The binder covers a surface of loops and short stretches of strand, where acidic side chains lie alongside aromatic and other nonpolar ones. That surface belongs to a pleiotropic regulatory locus 1-like protein from Pentapetalae plants, possibly represented here by a single domain.

Target sequence: MATLTHHKKSVRALAQHPSENCFASASADNIKKFNLPKGEFLHNMLSQQKTIINAMAVNEEGVMVTGGDNGSLWFWDWKSGHNFQQAQTIVQPGSLDSEAGIYAISYDVTGSRLITCEADKTIKMWKEDEMATPETHPVHFKPPKDIRRF

Starting nanobody sequence: QVQLQESGGGLVQPGGSLRLSCAASGDVFDIIRSGWYRQAPGHQRELVAVKFRYGKEEYTESVKGRFTISRDNARKMVYLQMNSLKPEDTAVYYCNARILRLPGGRLYLGEYWGQGTQVTVSS

Computed backbone of the complex, before any changes:
């Protein structure tokens, strides 16, 4: 049994890489990567998101997503540790402004769709922008157009 | 500032083989997904094969066992080996890739397409 004590703040999110023997953990201070099975620290991914990170996921492209207590979604290149996209969820009509947080995230099996579980009692299904072209639009995820009843 | 260029298309008899190549040039920091699509006249473009950054591969059902996607990371090349070709495989084949660029030290992810190469399987 091992206990890892590298983080300076509460650790609330975990993601295992789908292909490599490693995982990442996140706190408000930092995102850290560790190998498996030994649990040796590899390196930090610089935490610029400035919020409690409640959720993480990684797909087969090595795109990691982090969901914040403030409703932010950041997209990272797992290999280099650099952020390349930032997005924000939208609180449903009639919810309190303080209910913006993201509590759980998963990629679907293709890695092109995201599912988020959110403080405003919604579940969102995010997809890649189908109207993007290779010449003018970077790959990005965008929120659903419709609000669904639960 | 990224270009994808296909080559290796042509005319071949049923049962024959072709190998398509795709060269990536320009501001290529890393390729995180690569694939091949095809489009026959009067049909929609369809996925043929995809290879993810860490080696996972997927193929459309009609080409499984006959086509193999591969890549050479050092040369920034993507390949499609097509064996046991059938008249139904006749189409324009397009290279597709998702590529991280690093202009000015800032990372961007984009998706890119080649211009296409014709493959014709005719008896």
């Amino acid at each position: 049994m091992a206990t890892l004590t590298h983080h300076k703040k509460s650790v609330r999110a975990l993601a295992q890489h789908p292909s490599e023997n490693c995982f990442a953990s996140a706190s408000a201070d930092n995102i850290k990567k560790f190998n498996l099975p030994k649990g040796e620290f590899l390196h930090n991914m610089l935490s610029q998101q400035k919020t409690i990170i409640n959720a993480m996921a990684v797909n087969e492209e090595g795109v990691m997503v982090t969901g914040g207590d403030n409703g932010s979604l950041w997209f990272w290149d797992w290999k280099s540790g650099h952020n390349f996209q930032q997005a924000q969820t939208i609180v449903q009509p009639g919810s309190l402004d303080s209910e913006a947080g993201i509590y759980a995230i998963s990629y679907d099996v293709t890695g092109s769709r995201l599912i988020t579980c959110e403080a405003d009692k919604t579940i969102k299904m995010w997809k890649e922008d189908e109207m993007a072209t290779p010449e003018t639009h970077p790959v990005h995820f965008k929120p659903p157009k419709d609000i669904r009843r639960f | 500032q990224v270009q994808l260029q296909e080559s290796g298309g042509g005319l071949v008899q049923p049962g024959g083989s072709l190998r398509l190549s795709c060269a990536a040039s320009g501001d290529v920091f890393d390729i995180i997904r690569s694939g091949w699509y095809r489009q026959a006249p009067g049909h929609q473009r369809e996925l043929v094969a995809v290879k993810f950054r860490y080696g996972k591969e997927e193929y459309t059902e009609s080409v499984k066992g006959r086509f193999t996607i591969s890549r050479d990371n050092a040369r920034k090349m993507v390949y499609l080996q097509m064996n046991s070709l059938k008249p139904e495989d006749t189409a324009v084949y397009y290279c597709n890739a998702r590529i991280l660029r690093l202009p000015g030290g800032r990372l961007y992810l984009g998706e890119y397409w080649g211009q296409g190469t014709q493959v014709t399987v005719s008896s």

All structures here are modelled, and each substitution's effect is inferred from a computed assessment of the interface rather than measured. Residues are numbered sequentially along each chain, not by an antibody scheme. Every candidate is made from the current lead and compared with it, beginning with the starting nanobody.

## Candidate 1: E111N

The binder's E111, in CDR3, has no steady contact with the target. What does swapping it for a neutral asparagine do?

Result: Predicted binding is essentially unchanged, and the starting design remains the lead. N111 only grazes target P134 and V139, probably too lightly to matter.

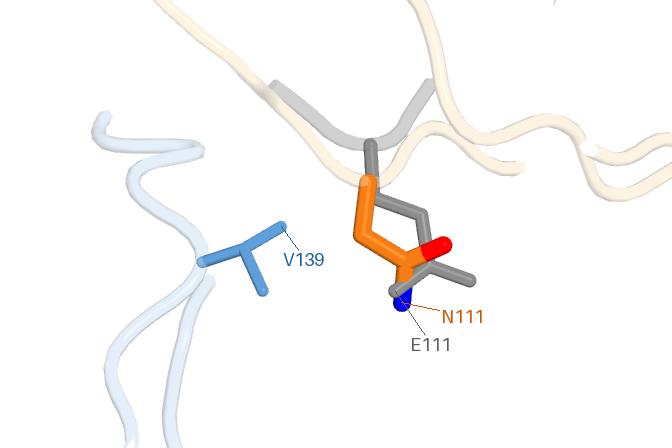
E111N near target V139, with the old side chain in gray, the new one in orange and target residues in blue. These views use one predicted model apiece and draw its polar contacts as dashes; the description keeps to bonds found in a majority of the models.

## Candidate 2: L107E

In CDR3, L107 rests against target D77, H82 and F84. How does glutamate fare in its place?

Result: The substitution is predicted to weaken binding greatly and is dropped. The model finds no reliable placement for the binder. A negative charge is likely unwelcome beside the target's acidic D77 and nonpolar F84.

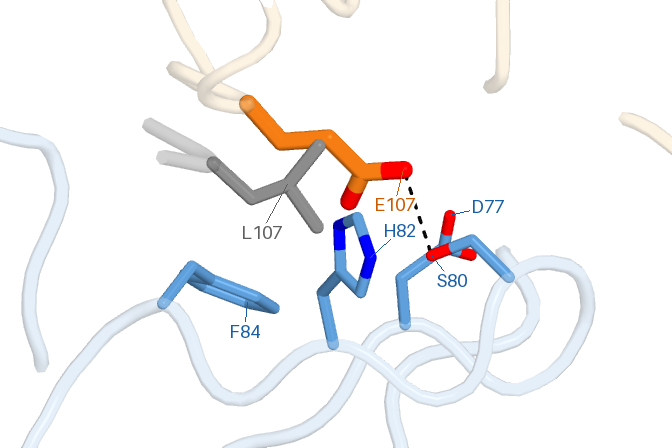
L107E with target D77, S80, H82 and F84.

## Candidate 3: K56S

The CDR2 lysine K56 lies along target E60. What happens with a short, polar serine?

Result: Predicted binding is reduced, so lysine stays. S56 hydrogen-bonds to E60, and binder Y112 picks up target P134. These gains apparently do not make up for losing a long, positive side chain next to an acidic residue.

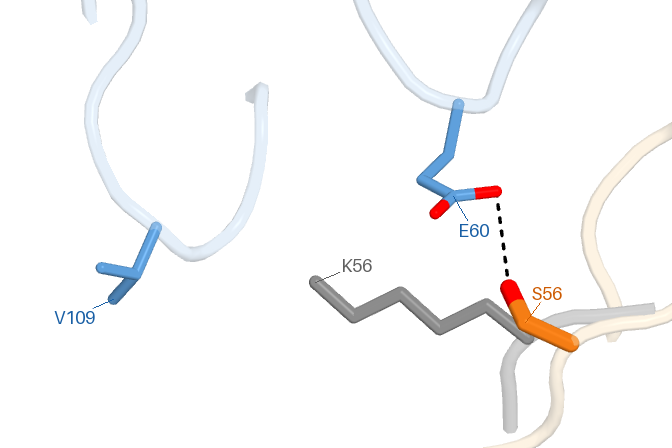
K56S with target E60 and V109.

## Candidate 4: F52Y

F52, also in CDR2, leans on target E60 and E61. What is the effect of adding a hydroxyl to its ring?

Result: Expected affinity stays about level, and the lead keeps F52. Tyrosine meets the same glutamates, suggesting that the ring makes the contact and the hydroxyl adds little.

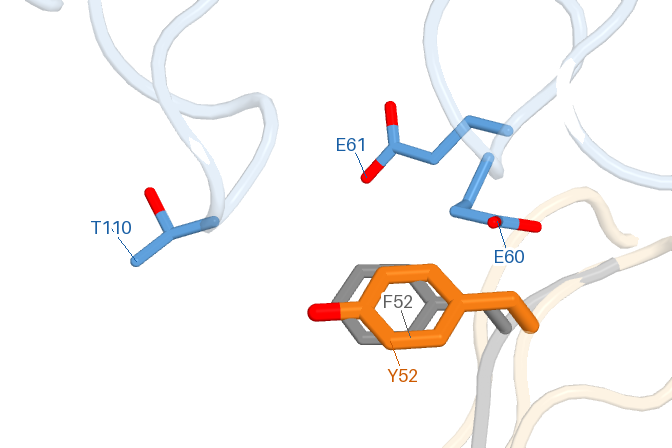
F52Y with target E60, E61 and T110.

## Candidate 5: L100F

The binder's L100, in CDR3, sits against target D77. How does a larger, aromatic side chain compare?

Result: L100F is predicted to strengthen binding, and this candidate becomes the current lead. F100 keeps the D77 contact and also reaches target F84. Packing between the aromatic rings is a plausible source of the gain.

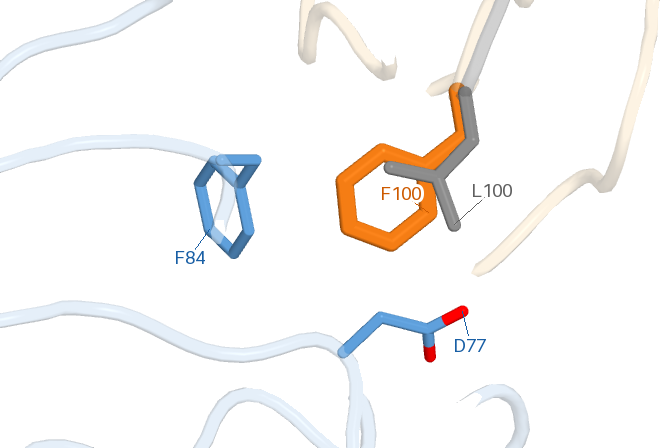
L100F with target D77 and F84.

## Candidate 6: F52G

What follows when F52, the binder's ring against target E60 and E61, gives way to glycine?

Result: This change is expected to reduce affinity and is not kept. G52 makes no lasting contact, and its CDR2 neighbours lose packing: R53 with target E61, Y54 with G62 and K56 with E60. Contacts gained elsewhere, including a hydrogen bond from binder Y54 to target H17, do not compensate. Since tyrosine is tolerated, a ring here probably both covers the glutamates and supports the loop.

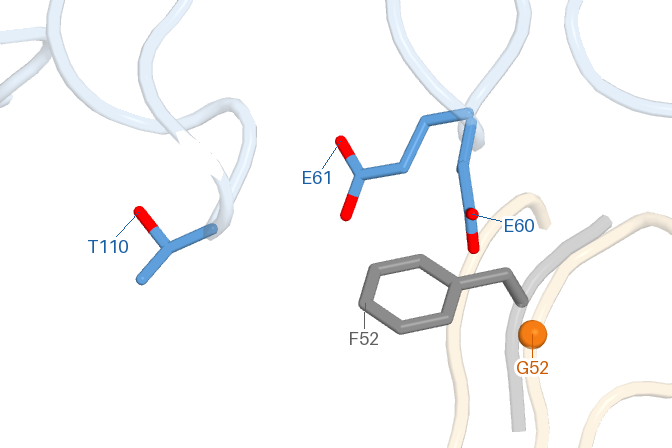
F52G with target E60, E61 and T110.

## Candidate 7: G104S

G104 lies in CDR3, without steady contact with the target. What does serine do here?

Result: Predicted binding hardly moves, and the lead is retained. S104 also stays clear of the target, which may explain why it is tolerated. Binder L107 regains its contact with target F84, to no evident benefit.

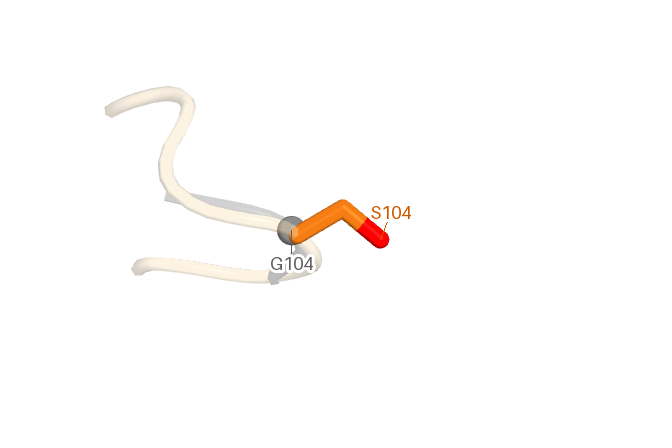
G104S, with no target residue near enough to be drawn.

## Candidate 8: L107F

In the current lead, L107 touches target D77 and H82. How does phenylalanine perform at this position?

Result: L107F is predicted to diminish binding, so it is set aside. F107 keeps those partners and adds target F84, so the contacts alone do not explain the loss. A rigid ring may fit poorly where binder F100 already meets D77 and F84.

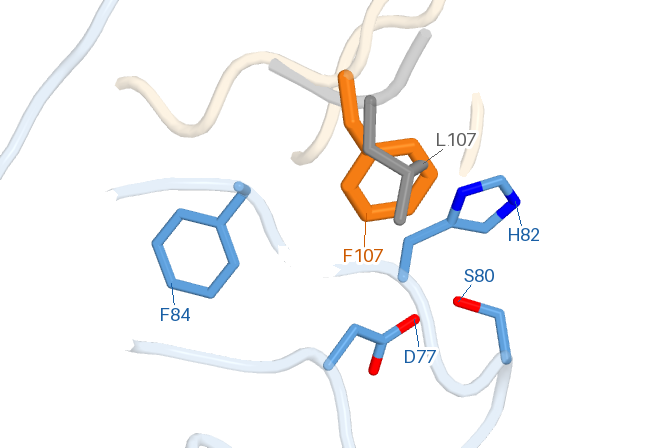
L107F with target D77, S80, H82 and F84.

## Candidate 9: R53N

R53 in CDR2 forms a salt bridge with target D77, hydrogen-bonds to the backbone of E61, and lies against E61 and K79. What does asparagine do in this setting?

Result: Predicted binding is sharply reduced, and arginine stays. N53 merely brushes target E60, E61 and K79, while binder Y54 loses target S19. Asparagine seems to lack the length and charge needed to link D77 with the E61 backbone.

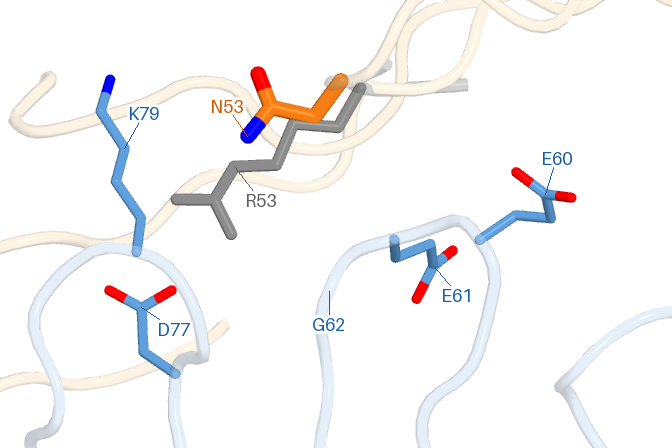
R53N with target E60, E61, G62, D77 and K79.

## Candidate 10: E111Q

In the current lead, the binder's E111 sits near target E128, another negative charge. What comes of neutralizing it with glutamine?

Result: No clear change in affinity is predicted, and the lead stands. Q111 skims target E130, P134 and V139, and binder L107 touches target F84. Neither amide tried at position 111 makes a difference, so any repulsion is probably minor.

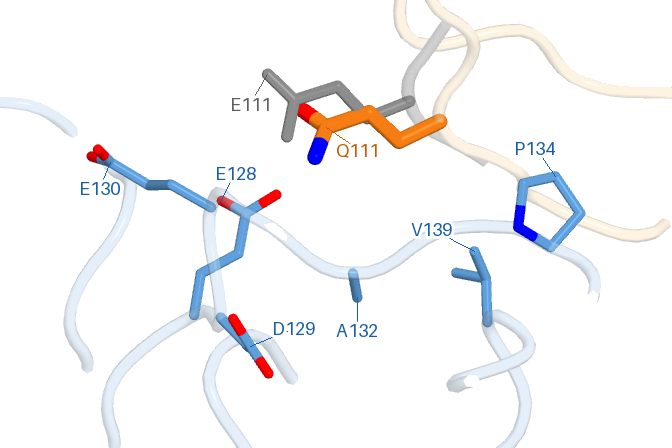
E111Q with target E128, D129, E130, A132, P134 and V139.

## Candidate 11: L107M

How does methionine compare with the binder's L107, which lies against target D77 and H82?

Result: Predicted binding is improved, and L107M joins L100F in the current lead. M107 contacts target D77, H82 and F84. Binder F29 also settles on target S80, and binder L102 on H82. Phenylalanine reached the same partners as M107, so the advantage likely lies in fit: methionine is uncharged, unlike glutamate, and can bend where a ring cannot.

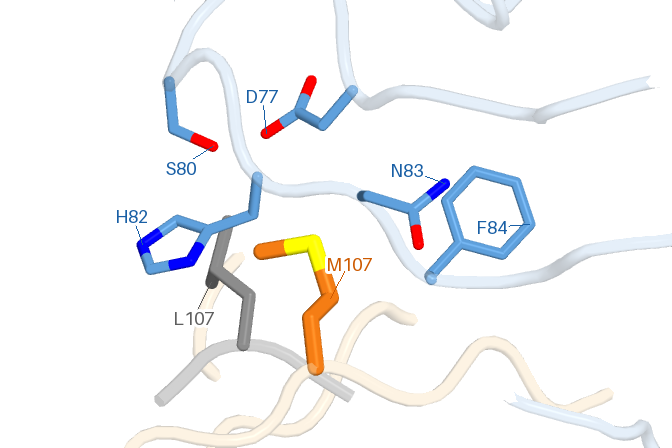
L107M with target D77, S80, H82, N83 and F84.

## Candidate 12: Y54W

The CDR2 tyrosine Y54 nestles against target H17, S19, E20 and G62. What is the effect of tryptophan's larger ring system?

Result: Y54W is expected to enhance affinity and is carried forward in the lead. W54 gives up S19, keeps the other partners, and extends to target W78 and K79. Binder K56 gains a salt bridge with target E60 and binder Y108 meets target P138, although binder R53 no longer packs against E61. The broader ring probably covers this hollow between loops more fully.

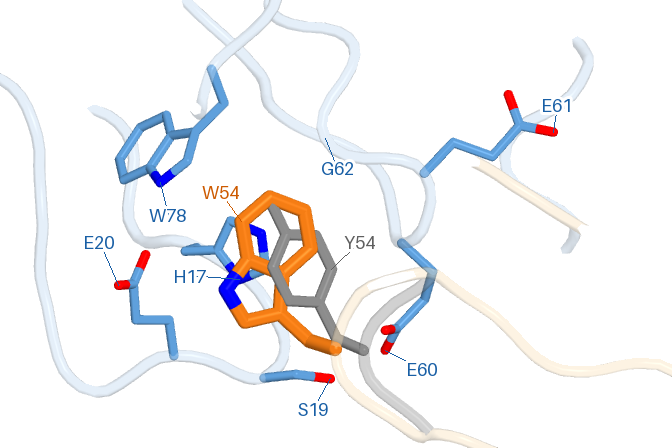
Y54W with target H17, S19, E20, E60, E61, G62 and W78.

## Candidate 13: R101L

R101, in CDR3, has no consistent partner on the target. What happens when leucine replaces it?

Result: Predicted binding is about the same, so the lead keeps R101. L101 finds no partner either, suggesting that this charge contributes little to the interface.

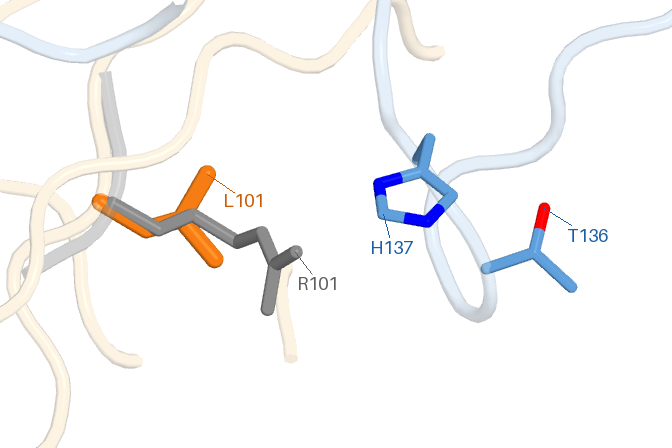
R101L with target T136 and H137.

## Candidate 14: I32F

I32 in CDR1 presses against target E61. How does phenylalanine fare there?

Result: The substitution is predicted to weaken binding severely and is discarded. F32 touches target E61 and V63, but the surrounding contacts rearrange. Binder R33 loses its packing on E61, F52 loses E60, and R53 loses its hydrogen bond to the E61 backbone and sits near the like-charged target K79. New contacts from binder R33 to target E128 and binder W54 to target E60 do not offset this. The ring likely crowds a closely fitted site.

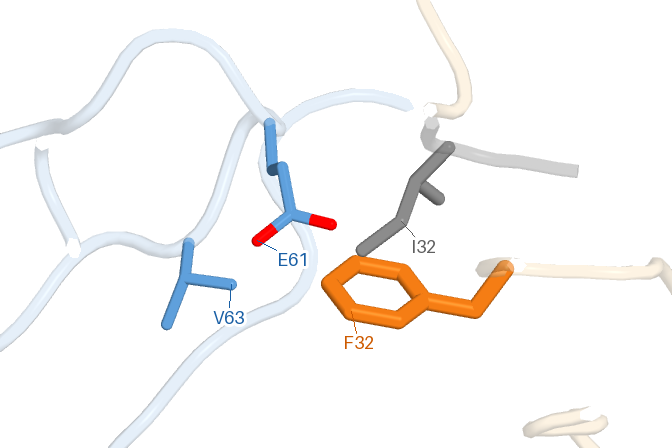
I32F with target E61 and V63.

## Candidate 15: R98Q

The CDR3 arginine R98 lies against target E61 and forms salt bridges with both E61 and E128. What does a neutral glutamine do?

Result: Expected affinity falls steeply, and the lead is unchanged. The complex can no longer be modelled with confidence. Glutamine can donate hydrogen bonds, but these glutamates appear to need arginine's charge and reach.

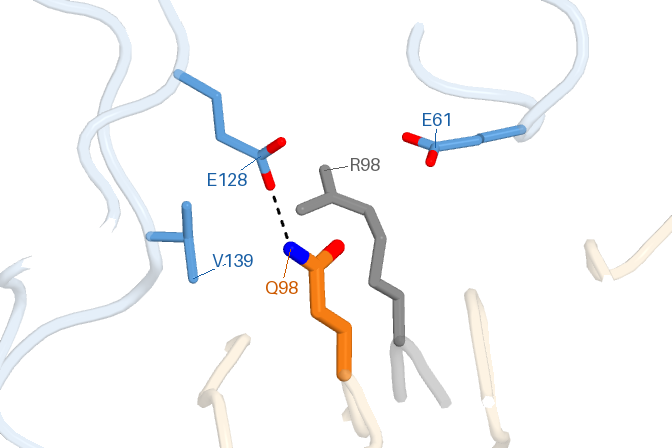
R98Q with target E61, E128 and V139.

## Candidate 16: R53G

In the current lead, R53 pairs with target D77, hydrogen-bonds to the E61 backbone and rests on K79. What is the effect of glycine?

Result: R53G is predicted to diminish binding greatly and is not adopted. No dependable binding arrangement emerges. Together with the asparagine result, this points to the arginine side chain as an anchor.

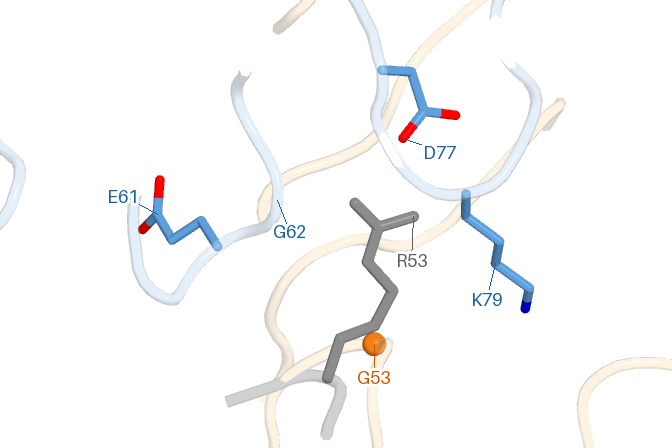
R53G with target E61, G62, D77 and K79.

## Candidate 17: R101H

How does histidine compare with R101, the CDR3 arginine that makes no steady target contact?

Result: Predicted binding is effectively unchanged, and the lead stays. H101 likewise has no lasting contact. A backbone hydrogen bond between binder L109 and target V139 disappears without apparent cost. As with leucine, the side chain at 101 seems to matter little.

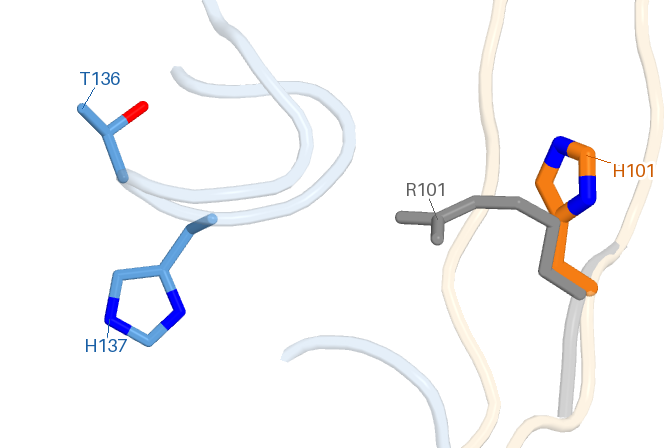
R101H with target T136 and H137.

## Candidate 18: G105Y

G105 in CDR3 only just reaches target H82. What does a bulky tyrosine do here?

Result: This substitution is expected to reduce affinity, so glycine remains. Y105 makes no steady contact, and binder M107 loses its packing on target D77. Glycine may allow a loop shape that positions M107 and that tyrosine disfavors.

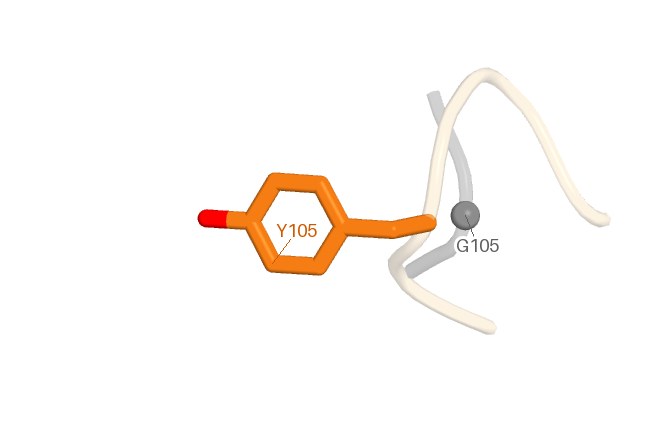
G105Y, with no target residue near enough to be drawn.

## What the target favors

The best design overall is candidate 12, carrying Y54W+L100F+L107M. Its predicted binding is much stronger than that of the starting nanobody, and its interface is modelled with confidence.

Final sequence: QVQLQESGGGLVQPGGSLRLSCAASGDVFDIIRSGWYRQAPGHQRELVAVKFRWGKEEYTESVKGRFTISRDNARKMVYLQMNSLKPEDTAVYYCNARIFRLPGGRMYLGEYWGQGTQVTVSS

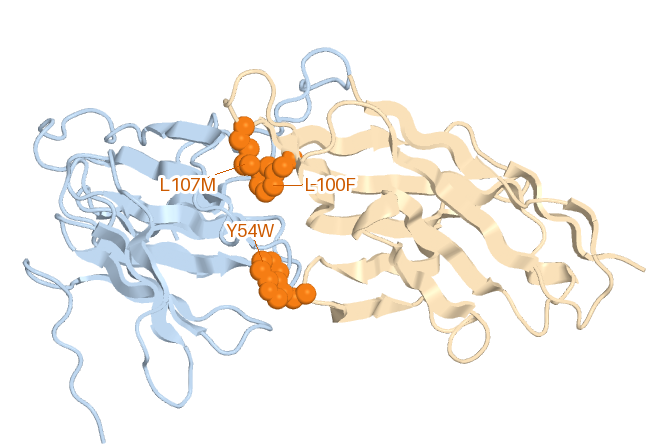
The final complex, with the target in pale blue, the binder in pale orange and the side chains that differ from the start as orange spheres.

The predictions favor long, positive side chains facing the target's acidic residues. Binder R53 links D77 to the E61 backbone, and R98 bridges E61 and E128; every replacement tried at either position brings a large predicted loss. Lysine is preferred over serine at binder position 56, beside target E60. Binder R33 and D30 also form salt bridges, with target E61 and K79 respectively, but neither is tested.

Around these charges, the predictions favor carefully sized packing groups. Binder position 52 suits phenylalanine or tyrosine over target E60 and E61, while position 54 suits tryptophan, which reaches target W78 and K79. Against target D77 and F84, the preferred binder residues are phenylalanine at 100 and flexible methionine at 107.

The modelled results argue against phenylalanine at binder positions 32 and 107, glutamate at 107, glycine at 52 and tyrosine at 105. The substitutions tried at 101, 104 and 111, which have little contact with the target, make no clear difference to predicted binding.